Researcher: The target is a DNA-binding methylated-DNA--cysteine S-methyltransferase from Chytridiomycota incertae sedis, possibly a single domain: MAEYEDFRRKVLAAIRQIPEGKVTTYGHVAKLVGKPKHSRHVGAILRTLTRAEEGDVPWQRVINHRGRVSLRDPRDSVRRQAEILQAEGVEIHQDEWLQWTVSLRRHGWFPEARDIRL

The starting binder is an antibody Fv: VH: EVQLQQPGPVLVKPGASVRMSCKASGYNFTNAGYNWVKQSHGKSLEWIGIIAPQNGATKYNQKFKGKATLTVDTSSSTAYMELNSLTSEDSAVYYCTRIDFGTDAGVSLQYWGQGTSVTVSS VL: DVVLTQTPLSLPVNIGDQASISCKSTKSLLDSYGDNLLDWYLQKPGQSPQLLIYLASNRESGVPDRFSGSGSGTDFTLKISRVEAEDLGVYYCFQYIGTATFGSGTKLEIK

What does the site look like?

Modeller: It is mostly loop and strand. The target offers nonpolar surface at Val78, Trp97, Leu98 and Trp100, and positive charge at Arg66 and Arg79. Binder residues carry H: or L: for the heavy or light chain, numbered sequentially along each, and unprefixed residues are the target's. All structures and binding effects here come from computer models, not measurements. The best design so far serves as the template.

Researcher: H:Phe101 in CDR-H3 rests on Leu98 and Gln99. In CDR-L1, L:Asp35 forms a salt bridge with Arg66, which L:Leu37 grazes. Is it true that H:F101L + L:D35Y + L:L37I would leave binding unaffected?

Modeller: No, predicted binding drops sharply, and the template stays. No reliable pose emerges. Losing both an aromatic ring and a charge partner for Arg66 could be responsible.

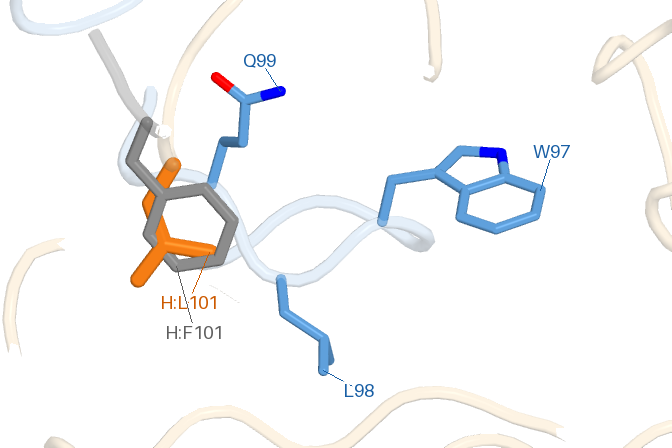
H:F101L, overlaid on the template's pose, near Trp97, Leu98 and Gln99, with the old side chain gray, the new one orange and target residues blue. Here and below, any dashes link polar atoms that lie close in one sampled model; the text counts only contacts that most of the models share.

Researcher: In CDR-L3, L:Tyr96 packs against Trp97 and L:Gly98 brushes it. What happens with L:Y96F + L:G98S?

Modeller: Binding probably deteriorates, so neither is kept. The docking is uncertain, but the tyrosine hydroxyl or glycine's backbone freedom may help shape this loop.

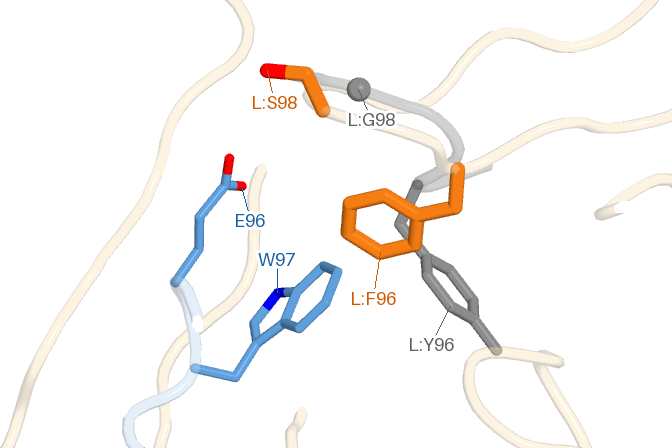
L:Y96F + L:G98S beside Glu96 and Trp97.

Researcher: H:Ala57 in CDR-H2 sits at the fringe of Gln94 and Leu98, as L:Leu37 does at Arg66. Does H:A57I + L:L37W bind more tightly than the template?

Modeller: No, predicted binding is weaker, and we discard it. Both side chains grow, but without a dependable pose, crowding is only a guess.

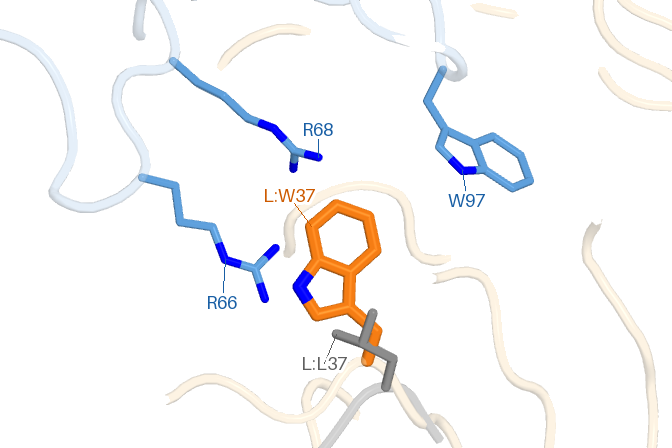
L:L37W with Arg66, Arg68 and Trp97.

Researcher: H:Asn31 in CDR-H1 hydrogen-bonds to the backbone of Asp76 and Val78 and lies against Ser77 and Val78. L:Asp35 pairs with Arg66, and L:Ile97 in CDR-L3 skims Glu96. What is your best estimate for H:N31Q + L:D35N + L:I97L?

Modeller: It weakens binding greatly, by this estimate, and is set aside. The model cannot place it confidently. Glutamine may overreach the backbone groups that asparagine meets, and L:Asn35 lacks the charge for a salt bridge.

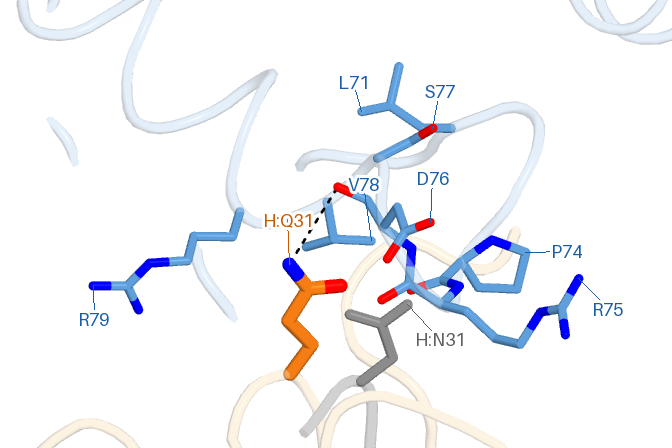
H:N31Q beside Leu71 and the stretch from Pro74 to Arg79.

Researcher: In CDR-H2, H:Ala52 contacts Leu98 and H:Asn55 hydrogen-bonds to Gln94. Claim: H:A52V + H:N55S and the template bind about equally. True or false?

Modeller: False; it is predicted to bind worse, so the template stands. Its pose is unresolved. Valine might be too bulky against Leu98, or serine too short to reach Gln94.

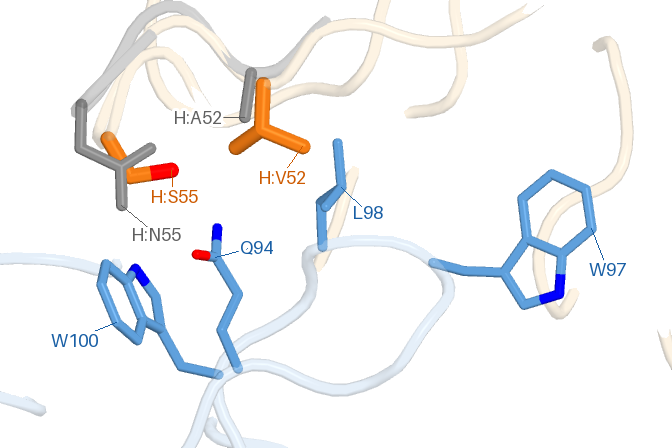
H:A52V + H:N55S, overlaid on the template's pose, near Gln94, Trp97, Leu98 and Trp100.

Researcher: L:Tyr33 in CDR-L1 lies against His65 and Arg66 and hydrogen-bonds to the Arg66 backbone, while L:Tyr96 meets Trp97. If the template acquires L:Y33W + L:Y96I, which way does binding move?

Modeller: Downward, most likely, so we leave both. The new residues pack against the same partners, but the backbone hydrogen bond disappears. H:Ile99 also gains contact with Trp97 as H:Lys59 loses it. The tyrosines may offer a polar fit that packing alone cannot replace.

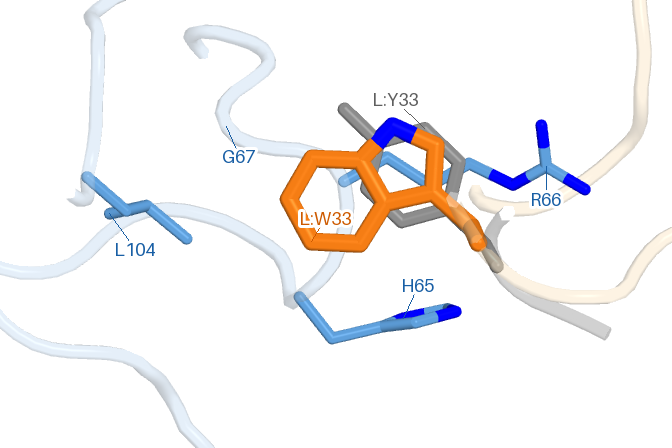
L:Y33W near His65, Arg66 and Gly67.

Researcher: H:Gln54 in CDR-H2 packs against Trp100 and hydrogen-bonds to it, while its backbone bonds to Arg79. H:Ala57 has only glancing contact with Gln94 and Leu98. Would H:Q54Y + H:A57K leave binding unaffected?

Modeller: Yes, essentially unaffected in the prediction, and the template is unchanged. H:Tyr54 lies against Arg79 and Trp100 without those hydrogen bonds, H:Lys57 stays peripheral, and H:Lys59 adds packing against Glu96. New packing may roughly offset the lost bonds.

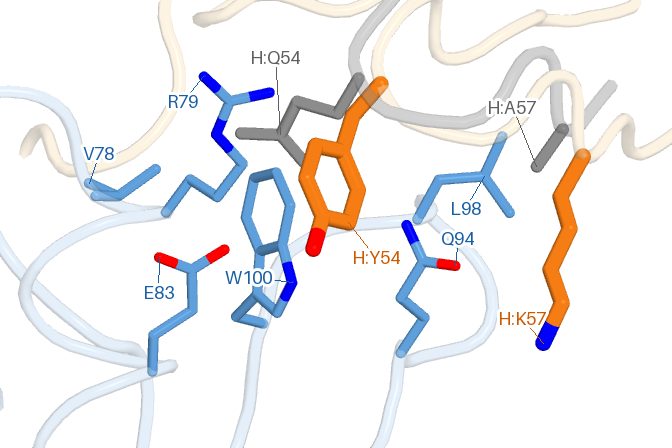
H:Q54Y + H:A57K near Val78, Arg79, Gln94, Leu98 and Trp100.

Researcher: Again H:Gln54 starts against Arg79 and Trp100, and L:Ile97 at the edge of Glu96. What happens with H:Q54I + L:I97D?

Modeller: Binding probably improves, and this becomes the template. H:Ile54 packs against Val78, Arg79 and Trp100 and, unlike tyrosine, keeps the backbone hydrogen bond to Arg79. L:Asp97 makes no lasting contact. The gain comes despite losing the H:Lys59 salt bridge to Glu96 and the packing of H:Ile50 and L:Ala100 against Trp97. A branched nonpolar side chain plausibly suits this patch, though its effect is not isolated.

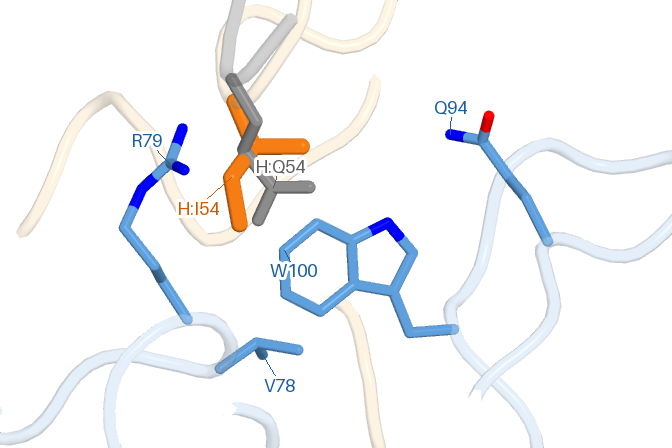
H:Q54I among Val78, Arg79, Gln94 and Trp100.

Researcher: Neither H:Thr30 in CDR-H1 nor H:Ile99 in CDR-H3 touches the target consistently. Does H:T30E + H:I99T bind more tightly?

Modeller: Yes, it is predicted to, and both carry forward. H:Glu30 forms a salt bridge with Arg79, while H:Thr99 stays out of contact and H:Asn28 loses a hydrogen bond to the Pro74 backbone. The new charge pair is the likeliest explanation.

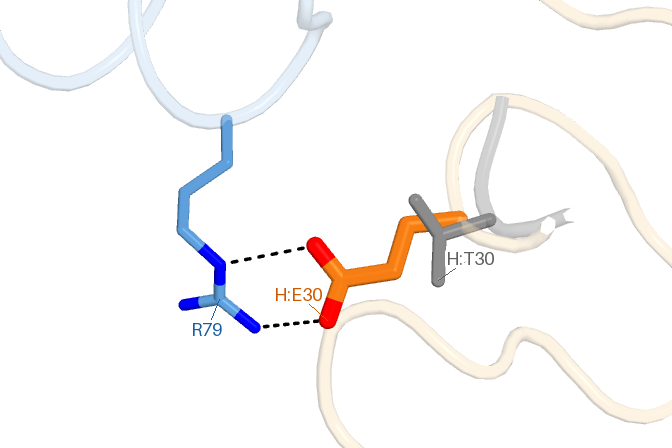
H:T30E beside Arg79.

Researcher: H:Asn31 now packs against Leu71 and Val78, still bonding to the Asp76 and Val78 backbone. The backbone of H:Thr103 in CDR-H3 bonds to Asn64. Does H:N31R + H:T103S strengthen, weaken or preserve binding?

Modeller: It weakens it substantially, by this estimate, and we keep the template. H:Arg31 retains only the Leu71 contact, and H:Ser103 hardly reaches Asn64. The H:Glu30 salt bridge goes too, as does a bond from the L:Tyr96 backbone to Trp97. Like glutamine, arginine may be too long for asparagine's place.

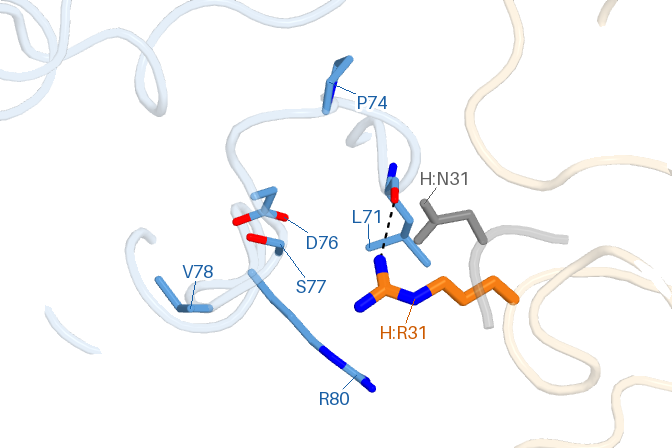
H:N31R near Leu71, Asp76, Ser77 and Val78.

Researcher: H:Glu30 pairs with Arg79, and L:Leu37 lightly touches Arg66. Claim: H:E30W + L:L37W and the template bind about equally.

Modeller: False; it is expected to bind far worse and is dropped. No convincing pose is found. Tryptophan cannot make the Arg79 salt bridge, and L:L37W appears in an earlier weaker design, so either could contribute.

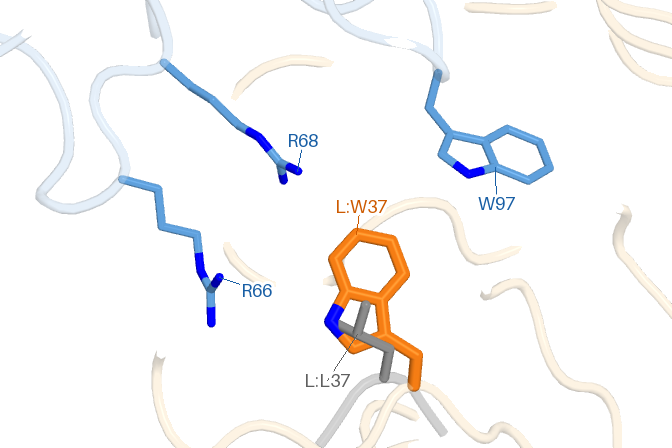
L:L37W near Arg66, Arg68 and Trp97.

Researcher: H:Ala32 in CDR-H1 has no stable contact. In CDR-H2, H:Ile50 rests on Leu98 and H:Asn55 bonds to Gln94. Where would H:A32G + H:I50V + H:N55D take binding?

Modeller: Upward, most likely, making this the template. H:Asp55 hydrogen-bonds to Trp100 as well as Gln94. H:Val50 still meets Leu98, now joined by H:Lys59, and H:Gly32 stays clear of the target. The L:Tyr96 backbone bond to Trp97 is lost. Aspartate keeps asparagine's reach, which serine lacks, and accepts hydrogen bonds well, but the mutations share the credit.

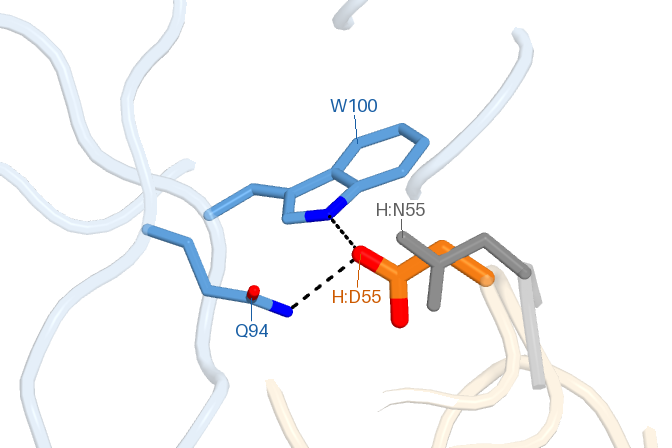
H:N55D with Gln94 and Trp100.

Researcher: H:Glu30 bridges to Arg79, H:Ile51 in CDR-H2 grazes Leu98, and L:Gly98 brushes Glu96 and Trp97. Is it true that H:E30D + H:I51V + L:G98S would leave binding unaffected?

Modeller: No, predicted binding falls steeply, and none is retained. H:Asp30 scarcely reaches Arg79, H:Val51 loses contact, and L:Ser98 only skims Trp97. The L:Tyr96 backbone bond returns, but H:Asp55 lets go of Trp100, H:Phe101 of Leu98, and H:Gly102 of Gln99. Aspartate seems too short for the salt bridge, though the wider loosening could stem from any of these mutations.

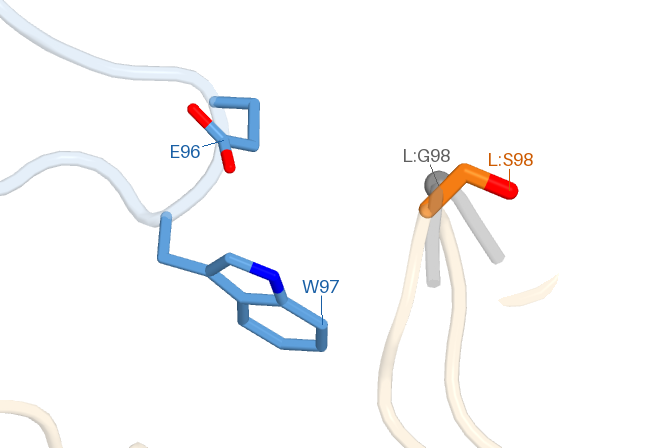
L:G98S beside Glu96 and Trp97.

Researcher: H:Asp104 in CDR-H3 now makes only faint contact with Asn64 and His65, as L:Gly98 does with Glu96 and Trp97. What happens with H:D104T + L:G98D?

Modeller: Binding probably deteriorates, so the template holds. H:Thr104 grazes Asn64 and Arg68, and L:Asp98 grazes Trp97. Backbone hydrogen bonds actually appear, from H:Ala105 to Arg66 and Arg68 and from L:Tyr96 to Trp97, so the contacts do not explain the decline. Every design replacing L:Gly98 fares worse, hinting that the loop prefers glycine.

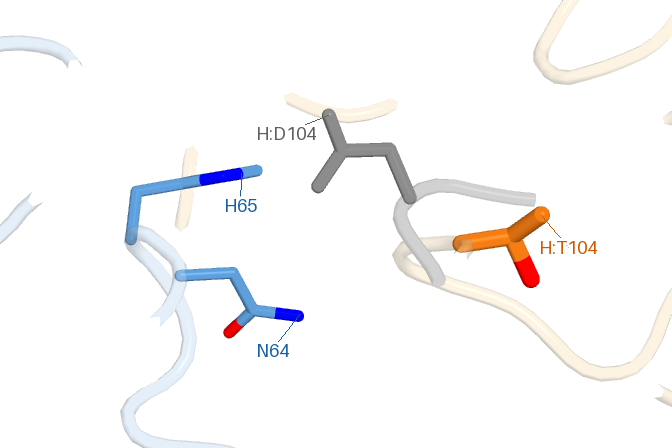
H:D104T near Asn64 and His65.

Researcher: Which design is best overall?

Modeller: The one carrying H:T30E + H:A32G + H:I50V + H:Q54I + H:N55D + H:I99T + L:I97D. It has a confidently modelled interface and is predicted to bind far better than the start: VH: EVQLQQPGPVLVKPGASVRMSCKASGYNFENGGYNWVKQSHGKSLEWIGVIAPIDGATKYNQKFKGKATLTVDTSSSTAYMELNSLTSEDSAVYYCTRTDFGTDAGVSLQYWGQGTSVTVSS VL: DVVLTQTPLSLPVNIGDQASISCKSTKSLLDSYGDNLLDWYLQKPGQSPQLLIYLASNRESGVPDRFSGSGSGTDFTLKISRVEAEDLGVYYCFQYDGTATFGSGTKLEIK

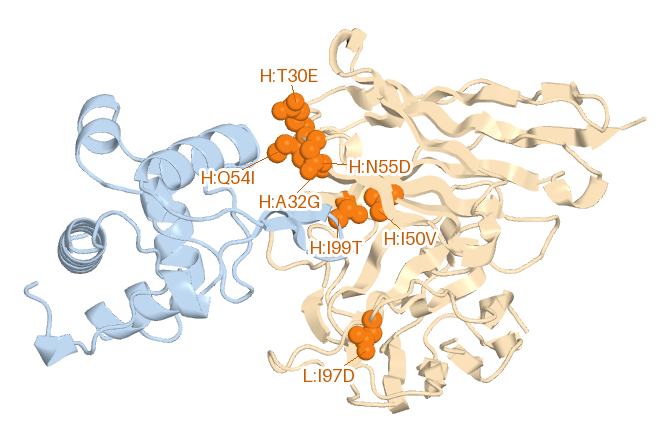
The final complex, with the target pale blue, the binder pale orange and side chains that differ from the start as orange spheres.

Researcher: What does this target want from a binder?

Modeller: The predictions favor acidic partners for its arginines: a glutamate long enough to reach Arg79 at H:30, and L:Asp31 and L:Asp35 for Arg66. They favor branched, nonpolar H:Ile54 against Val78, Arg79 and Trp100, with H:Asp55 accepting hydrogen bonds from Gln94 and Trp100. Compact H:Asn31 meets the backbone of Asp76 and Val78, while the CDR-H3 backbone bonds to Asn64, Leu71 and Gln99.

Nonpolar packing completes the interface: H:Val50, H:Ala52 and H:Phe101 on Leu98; H:Trp47, H:Val107, L:Tyr96 and L:Ala100 on Trp97; and L:Tyr33 on His65 and Arg66.

The predictions disfavor removing the charge at L:35, shortening or neutralizing H:Glu30, lengthening H:Asn31, and replacing L:Tyr96, L:Leu37 or L:Gly98. Because the mutations come in combinations, each single-position preference remains an inference.